Researcher: The target is an HTH luxR-type domain-containing protein from Nitrospira sp.

Target sequence: MGSRITGRERVFRLGPQPTLTLRERLILDGLWSGKSTNQIAEQLGLSLNSIKAVRHRLLRKYQASNAAQLVRAALAHGDLTVV

Starting nanobody, numbered sequentially along the chain: QVQLVESGGGLVQAGGSLRLSCAVSGRNFRRYVMGWFRQAPGKEREFVAGIIWVFGSTYVADSAKGRFTISRDNAKNSVYLQMDSLKPEDTALYYCAAISPDSDSLYYDKSGYQYWGQGTQVTVSS

Co-folded model of the target and the binder:
């Protein structure tokens, strides 16, 4: 758990950078690329249920309630980069 | 089921550049995550860089950040490692590797990678 003390406090709090499994990494990057969970499953040949389970784990790891908050937290941690 | 063939290794002076290539074939190989690993004499094989083929997202180990760039070419079915500002410490056998998207491994964990090339030698002289 962390927050910006001297900067603006915004949508999320910065915490320790989470360790991501390969599938968590893939889902995070797919969401960042603007893809739905259905599209990610199709492109990677994974079941939708597996994708949903990984997405729930990602949300917990980043303390996020939805995909938008997840992406913002990942950007703040440096786990995603602007293309 | 995925076949990987590296090329482009060789002898280069410190400060120089090399581009390694990995030709990829096999069933559904574009669903895989591709990585470059290297192994120096007497050392463990270590992650250098990786790319998620379908998304194009890349990852580079701290030791190579700012110097190495991984990319892929869908038309040529190839993954590349552009190595700039080479140092003698970069001397190693470089391997292309592939890991299935359904793996529970970390993307930099060599034990999770299922397919490996034979390696291409990079030697950086001072």
């Amino acid at each position: 758990m962390g927050s910006r003390i001297t900067g603006r406090e915004r949508v999320f709090r910065l915490g320790p950078q989470p360790t991501l499994t390969l599938r968590e990494r893939l889902i995070l990057d797919g969401l960042w690329s603007g893809k739905s969970t259905n599209q990610i499953a199709e492109q990677l040949g994974l079941s939708l249920n597996s994708i949903k389970a990984v997405r729930h784990r990602l949300l917990r790891k980043y303390q996020a309630s939805n995909a938008a908050q997840l992406v913002r937290a990942a950007l703040a941690h440096g786990d995603l980069t602007v293309v | 089921q995925v076949q990987l063939v590296e090329s482009g290794g060789g002898l280069v002076q410190a400060g120089g550049s090399l581009r390694l290539s990995c030709a990829v074939s096999g069933r559904n190989f574009r669903r895989y995550v591709m990585g470059w690993f290297r192994q120096a004499p007497g050392k463990e094989r270590e992650f250098v860089a990786g790319i998620i083929w379908v998304f194009g997202s890349t990852y580079v180990a701290d030791s190579a950040k700012g110097r190495f760039t991984i990319s892929r070419d869908n038309a040529k079915n190839s993954v590349y490692l552009q190595m700039d500002s080479l140092k003698p410490e970069d001397t190693a056998l470089y391997y292309c590797a592939a890991i299935s998207p359904d793996s529970d491994s970390l993307y930099y964990d060599k034990s999770g990678y299922q397919y490996w090339g034979q390696g291409t030698q990079v030697t950086v002289s001072s």

Modeller: All structures and binding effects here are computed estimates, untested by experiment.

Researcher: True or false: p.Ile52Val, p.Val54Pro, p.Tyr59Met and p.Ser103Asn together make the nanobody a weaker binder.

Modeller: False; predicted binding barely shifts, so the starting design remains the baseline. Binder Met59 loses the tyrosine's hydrogen bonds to target Arg25 and Asp29, and binder Asp104 loses its salt bridge to target Arg23. New hydrogen bonds may compensate, from binder Ser57 to target Asp29 and from binder Arg31 to the backbone of target Leu44.

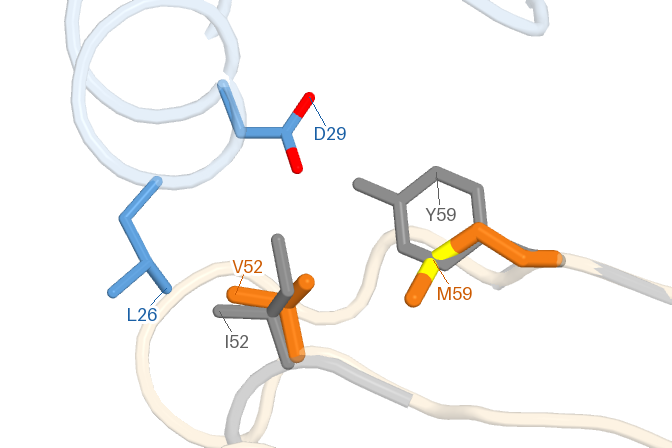
Substitutions p.Ile52Val and p.Tyr59Met near target Leu26 and Asp29, with the old binder overlaid on the new pose, old side chains gray, new ones orange and target residues blue. Each close-up shows one of several predicted models, with close polar atoms joined by dashes; the description keeps to bonds found in a majority of the models.

Researcher: Would you expect p.Phe55Leu with p.Asp104Gly to loosen the binder's hold?

Modeller: Yes, the modelled hold loosens, and the baseline stays. In the binder's CDR2, Phe55 rests against target Asp29, Gly30, Lys35, Ile40 and Leu44, while the smaller leucine misses the last two. In CDR3, Gly104 cannot form the salt bridge to target Arg23. Either loss could matter.

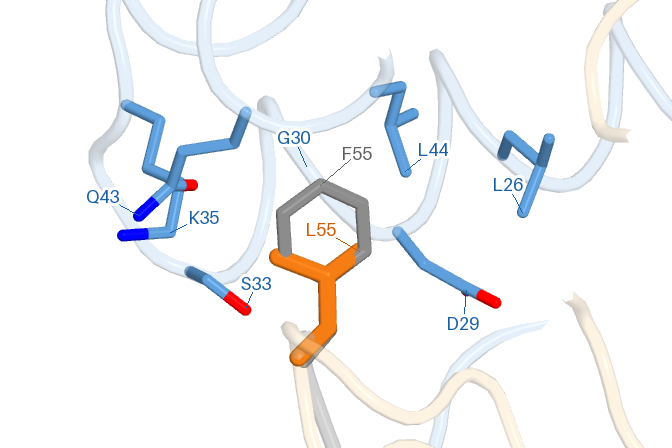
Substitution p.Phe55Leu beside target Asp29, Gly30, Lys35 and Leu44.

Researcher: Can p.Pro101Tyr, p.Ser103Asp, p.Tyr107Phe and p.Tyr108Asp be regarded as beneficial together?

Modeller: No, they are predicted to be detrimental and are dropped. In the baseline, binder Pro101 touches target Leu44 and binder Tyr107 lies against target Arg25. The variant cannot be placed reliably on the target, so its contacts offer no explanation.

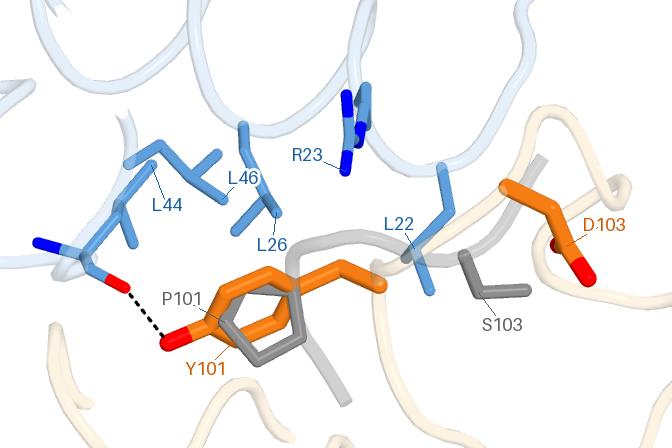
Substitutions p.Pro101Tyr and p.Ser103Asp with target Leu22, Arg23 and Leu44.

Researcher: Does the variant with p.Tyr59Val and p.Ile99Val lose or gain affinity relative to the baseline?

Modeller: It loses predicted affinity and is set aside. Binder Val99 still meets target Leu22, as isoleucine does, but binder Val59 has neither the reach nor the hydroxyl to hydrogen-bond with target Arg25 and Asp29. That makes position 59 the likelier cause, though it is not isolated.

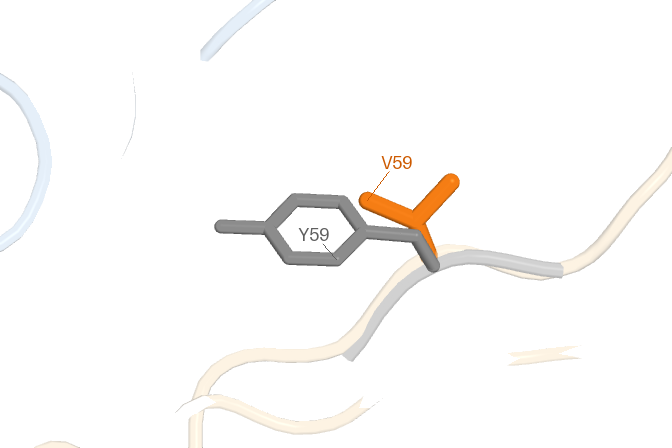
Substitution p.Tyr59Val, with the old binder overlaid on the new pose and no target residue near enough to draw.

Researcher: True or false: p.Ile52Val with p.Ser100Gly weakens binding.

Modeller: False, predicted binding strengthens, and this becomes the baseline. Binder Val52 keeps target Leu26 but leaves Asp29, and binder position 100 only grazes target Leu22 either way. Nearby, binder Asp102 gains a salt bridge to target Arg23 and contact with Leu46, although some packing is lost elsewhere. Glycine's flexibility may let CDR3 settle differently, but neither substitution can be credited alone.

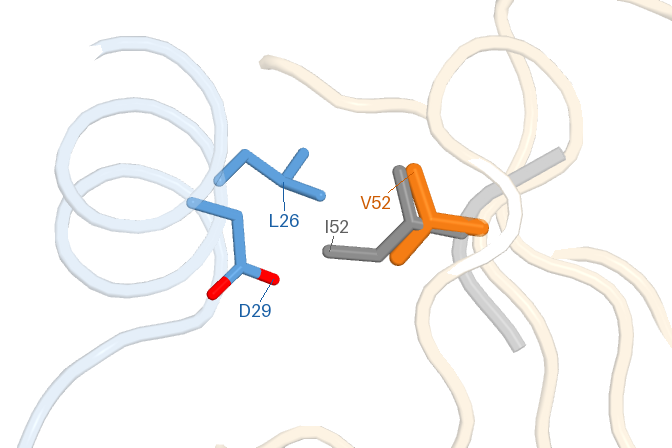
Substitution p.Ile52Val beside target Leu26 and Asp29.

Researcher: Would you expect p.Ser57Thr, p.Tyr59Thr, p.Ile99Thr and p.Asp102Glu to loosen the hold?

Modeller: Yes, it loosens in the prediction, so none is kept. Binder Thr57 and Thr99 preserve contacts with target Asp29 and Leu22, respectively. However, binder Thr59 loses target Arg25 and Asp29, and binder Glu102, despite its unchanged charge, loses the bridge to target Arg23 and the contact with Leu46.

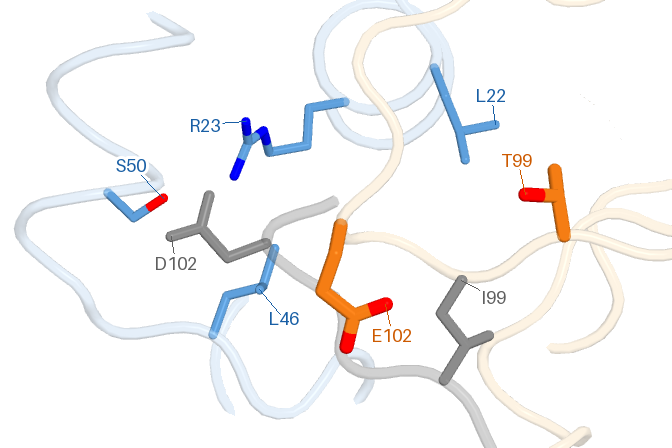
Substitutions p.Asp102Glu and p.Ile99Thr with target Leu22, Arg23 and Leu46.

Researcher: Can p.Arg31Thr with p.Asp102Tyr be considered beneficial for engaging the target?

Modeller: No, the computed effect is detrimental, and the baseline stands. In the binder's CDR1, Thr31 keeps target Leu44 but loses Gly45. Binder Tyr102 hydrogen-bonds to that glycine's backbone and still touches target Leu46, but a neutral ring cannot make the salt bridge to target Arg23, which may outweigh the gain.

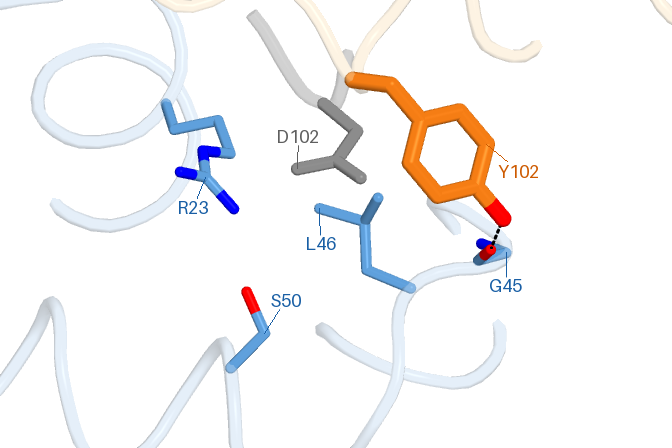
Substitution p.Asp102Tyr near target Arg23, Gly45 and Leu46.

Researcher: Is affinity lost or gained with p.Arg31Tyr and p.Asp104Glu?

Modeller: Predicted affinity is lost, and the pair is discarded. Binder Tyr31 adds contact with target Gln43, and the longer binder Glu104 bridges to target Arg57 as well as Arg23. Yet binder Asp102 loses target Arg23 and Leu46, so the local gains may come at a neighbour's expense.

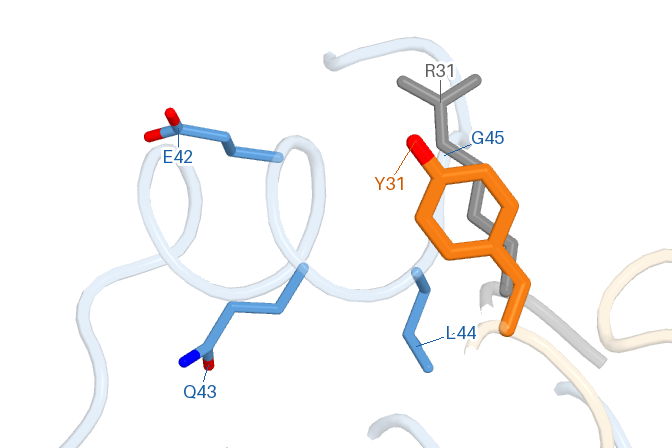
Substitution p.Arg31Tyr beside target Gln43, Leu44 and Gly45.

Researcher: True or false: p.Ile99Gln, p.Gly100Ala, p.Pro101Ile and p.Asp104Tyr make a weaker binder.

Modeller: True, it is predicted to be far weaker, leaving the baseline unchanged. No dependable binding arrangement emerges. Putting a polar glutamine where binder Ile99 meets target Leu22 could hurt, as could removing the charge that binder Asp104 offers target Arg23, but both ideas rest only on the old contacts.

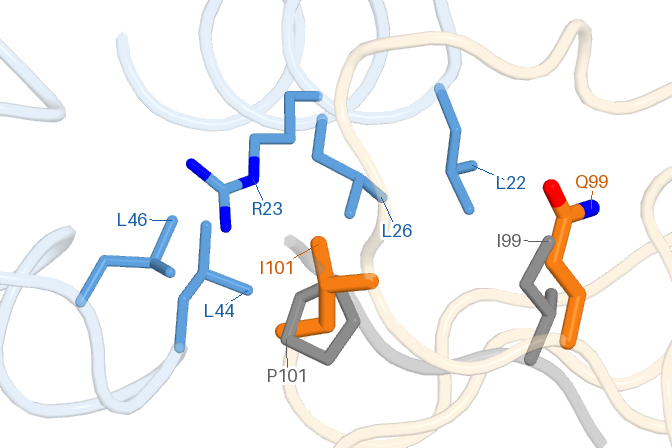
Substitutions p.Pro101Ile and p.Ile99Gln with target Leu22, Leu26 and Leu44.

Researcher: Would you expect p.Val54Ile, p.Ser57Asp, p.Tyr59Ser and p.Ile99Val to loosen the hold?

Modeller: Yes, the modelled hold loosens greatly, and the set is dropped. In the baseline, binder Ser57 and Tyr59 both hydrogen-bond to target Asp29. An aspartate at 57 might repel that acid, and a serine at 59 might fall short of it, but the new complex is too uncertain to tell.

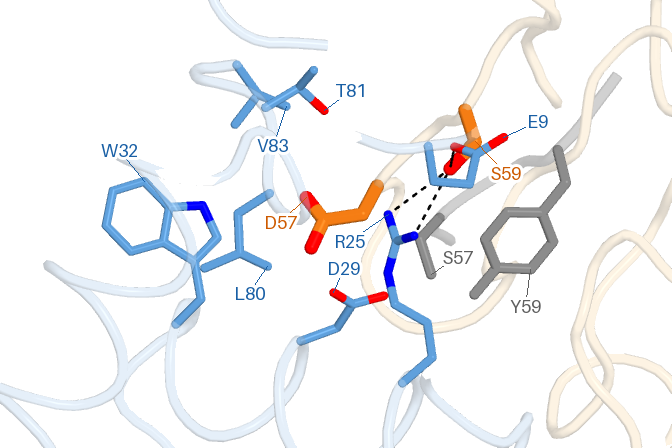
Substitutions p.Ser57Asp and p.Tyr59Ser with target Arg25, Asp29 and Trp32.

Researcher: Can p.Arg31Asn with p.Gly100Phe be regarded as beneficial?

Modeller: No, the pair is predicted to be inconsequential and is not adopted. Binder Phe100 reaches target Leu46, and binder Pro101 gains target Leu22 and Leu26. Meanwhile, binder Asn31 loses target Gly45, and the binder's CDR2 gives up contacts with target Asp29 and Gly30. The gains and losses plausibly cancel.

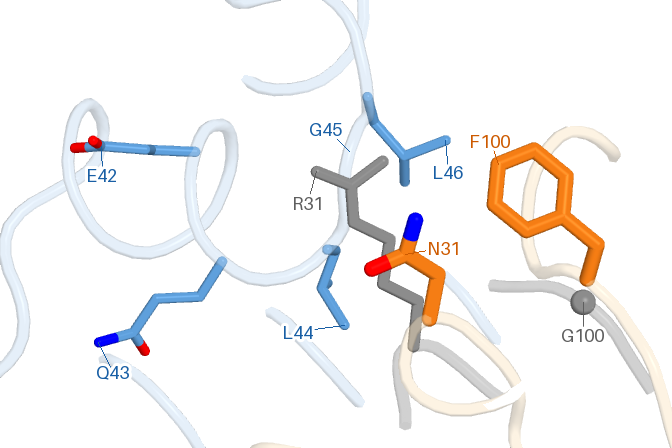
Substitutions p.Arg31Asn and p.Gly100Phe near target Leu44, Gly45 and Leu46.

Researcher: Does the variant with p.Phe55Trp and p.Leu106Phe lose or gain affinity?

Modeller: It gains predicted affinity and becomes the baseline. Binder Trp55 keeps the phenylalanine's contacts, adds target Leu26 and Ile40, and hydrogen-bonds to target Gln43. Its broad ring with an NH donor seems suited to this largely nonpolar patch with a polar edge. Binder Phe106 extends from target Thr19 to Leu20 and Thr21, so both substitutions may contribute.

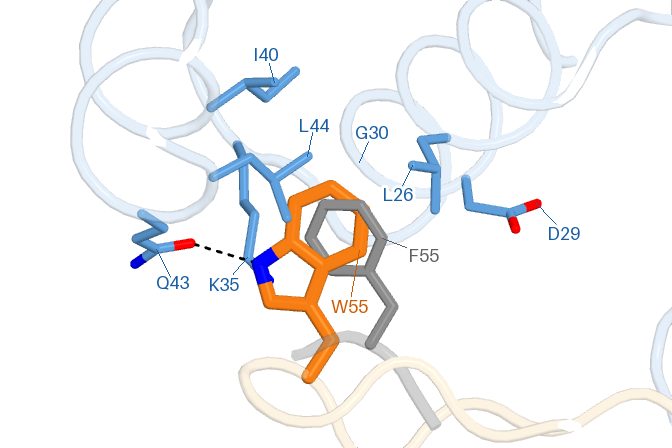
Substitution p.Phe55Trp among target Leu26, Lys35, Ile40, Gln43 and Leu44.

Researcher: True or false: p.Pro101Tyr with p.Ser103Trp weakens binding.

Modeller: True, computed binding is much weaker, and the baseline holds. Binder Tyr101 keeps target Leu44 but trades Leu46 for Leu26. Binder Trp103 loses the serine's contact with target Leu22 and its backbone hydrogen bond to Arg23. Binder Arg31 also leaves target Leu44 and Gly45, suggesting that the two bulky rings fit poorly in this version of the loop.

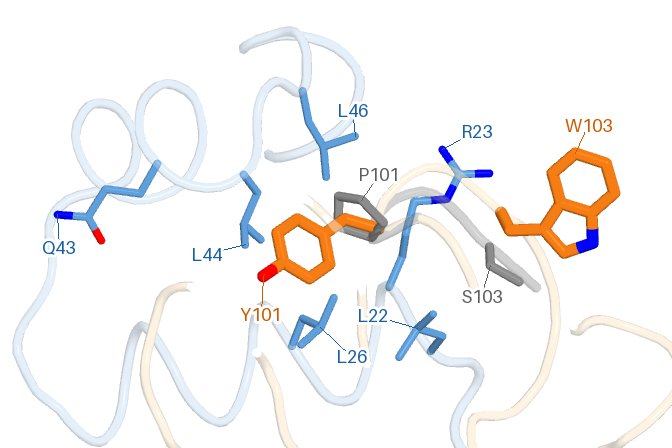
Substitutions p.Pro101Tyr and p.Ser103Trp near target Leu22, Arg23, Leu26 and Leu44.

Researcher: Would you expect p.Ser105Gly with p.Tyr108Met to loosen the hold?

Modeller: Yes, it is predicted to loosen sharply, so neither is kept. Binder Gly105 retains the backbone hydrogen bond to target Leu22, but binder Met108 loses the tyrosine's contact with target Ile5. Binder Ser103 also loses target Leu22 and Arg23. The original side chains may help hold CDR3 in shape.

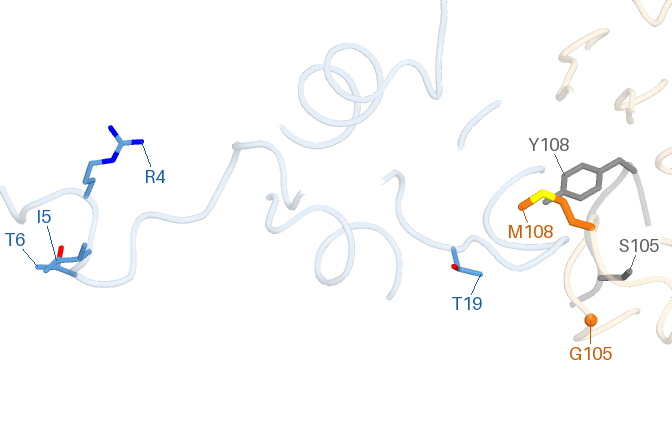
Substitutions p.Ser105Gly and p.Tyr108Met with target Ile5 and Thr19.

Researcher: Can p.Phe29Ile, p.Gly100Ser, p.Pro101Tyr and p.Ser103Trp be regarded as beneficial together?

Modeller: Yes, they are predicted to be beneficial, and all four enter the baseline. Where proline touches target Leu44 and Leu46, binder Tyr101 also covers target Leu22 and Leu26. It hydrogen-bonds to the backbone of target Leu44, while its own backbone bonds to target Arg23. Binder Trp103 only brushes that arginine, and binder position 29 makes no lasting contact before or after.

The same substitutions at 101 and 103 fare badly on their own, so restoring binder Ser100, introducing Ile29, or both apparently lets the loop accommodate them.

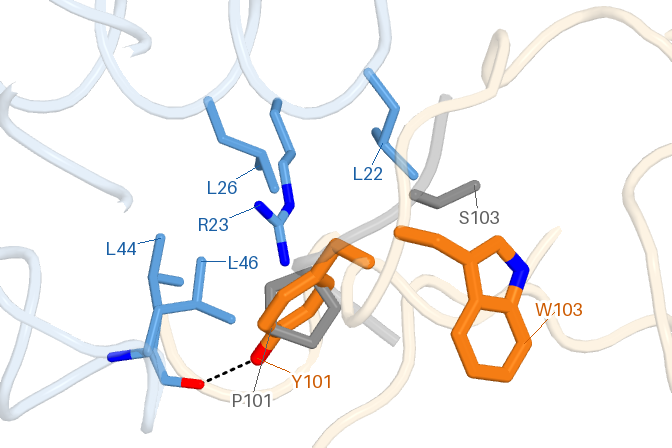
Substitutions p.Pro101Tyr and p.Ser103Trp with target Leu22, Arg23, Leu26, Leu44 and Leu46.

Researcher: Is affinity lost or gained with p.Trp55Asn and p.Tyr59Trp?

Modeller: Much predicted affinity is lost, and the baseline stays. The small, polar binder Asn55 gives up the tryptophan's broad packing and merely skims target Gln43. Binder Trp59 lies against target Leu22, Arg25 and Leu26 but lacks the tyrosine's hydrogen bond to Asp29. Its added surface apparently cannot make up for these losses.

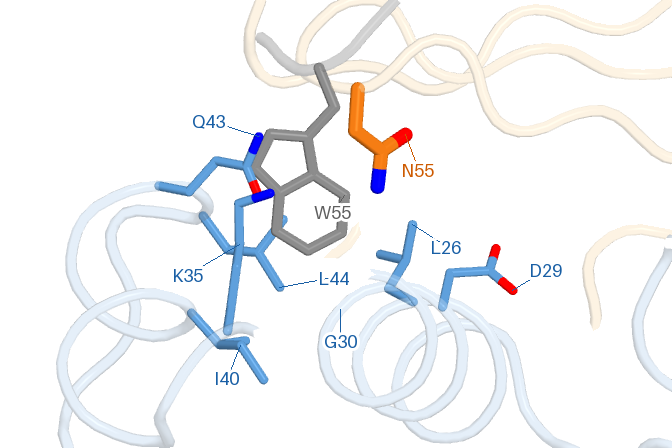
Substitution p.Trp55Asn with target Leu26, Ile40, Gln43 and Leu44.

Researcher: True or false: p.Tyr59Val with p.Tyr107His makes a weaker binder.

Modeller: True, it is far weaker in the prediction and is not carried forward. Both binder tyrosines lie against target Arg25, and neither replacement does. The binder shifts, with its Val59 meeting target Leu14 and the hydrogen bond to target Asp29 gone. Binder Ser105 loses its backbone bond to target Leu22, and binder Phe106 leaves target Thr19 and Leu20. The two rings may help set the binder's orientation.

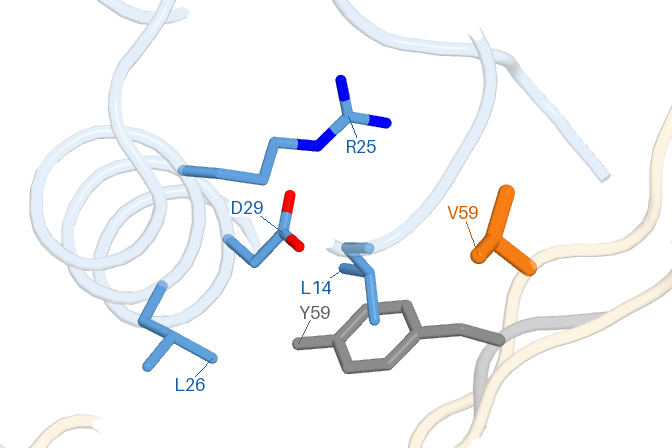
Substitution p.Tyr59Val with target Leu14, Arg25 and Asp29.

Researcher: Which design is best overall?

Modeller: The one carrying p.Phe29Ile, p.Ile52Val, p.Phe55Trp, p.Pro101Tyr, p.Ser103Trp and p.Leu106Phe, with position 100 back to serine. It is predicted to bind far better than the start, with moderate confidence in its interface.

Final sequence: QVQLVESGGGLVQAGGSLRLSCAVSGRNIRRYVMGWFRQAPGKEREFVAGIVWVWGSTYVADSAKGRFTISRDNAKNSVYLQMDSLKPEDTALYYCAAISYDWDSFYYDKSGYQYWGQGTQVTVSS

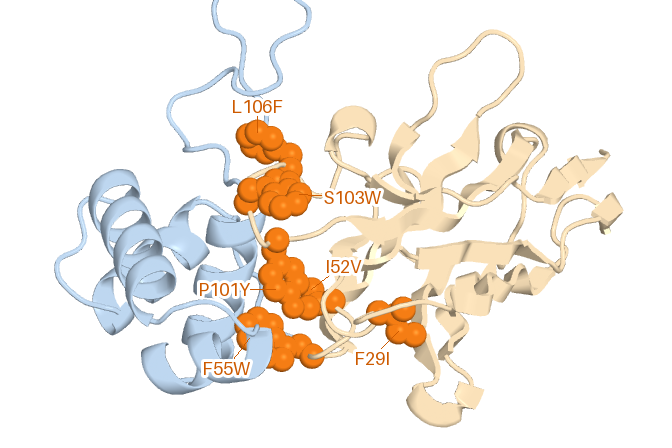
The whole final complex, with the target pale blue, the binder pale orange and side chains that differ from the start as orange spheres.

Researcher: What does this target want from a binder?

Modeller: The predictions favor aromatic side chains over its nonpolar surface. Binder Trp55 spans target Leu26, Ile40 and Leu44 while bonding to Gln43, and binder Phe106 follows target Thr19 to Thr21. Binder Tyr101 covers the target's leucine cluster, but is favored only in the design that also has Ile29, Ser100 and Trp103. Aliphatic binder Val33, Val52 and Ile99 complete the packing around target Leu22 and Leu26.

For the polar contacts, they favor binder Tyr59 at target Arg25 and Asp29, binder Tyr107 against the same arginine, and aspartates at binder 102 and 104 near target Arg23, the latter also reaching Arg57. Binder Arg31 bonds to the backbone of target Gly45, and binder Ser105 pairs backbone to backbone with target Leu22.

They argue against shrinking binder position 55, replacing Tyr59, removing those CDR3 acids, or changing Ser105 and Tyr108 together to glycine and methionine. Every trial combines substitutions, so these preferences are inferences, and each side chain needs judging alongside its neighbours.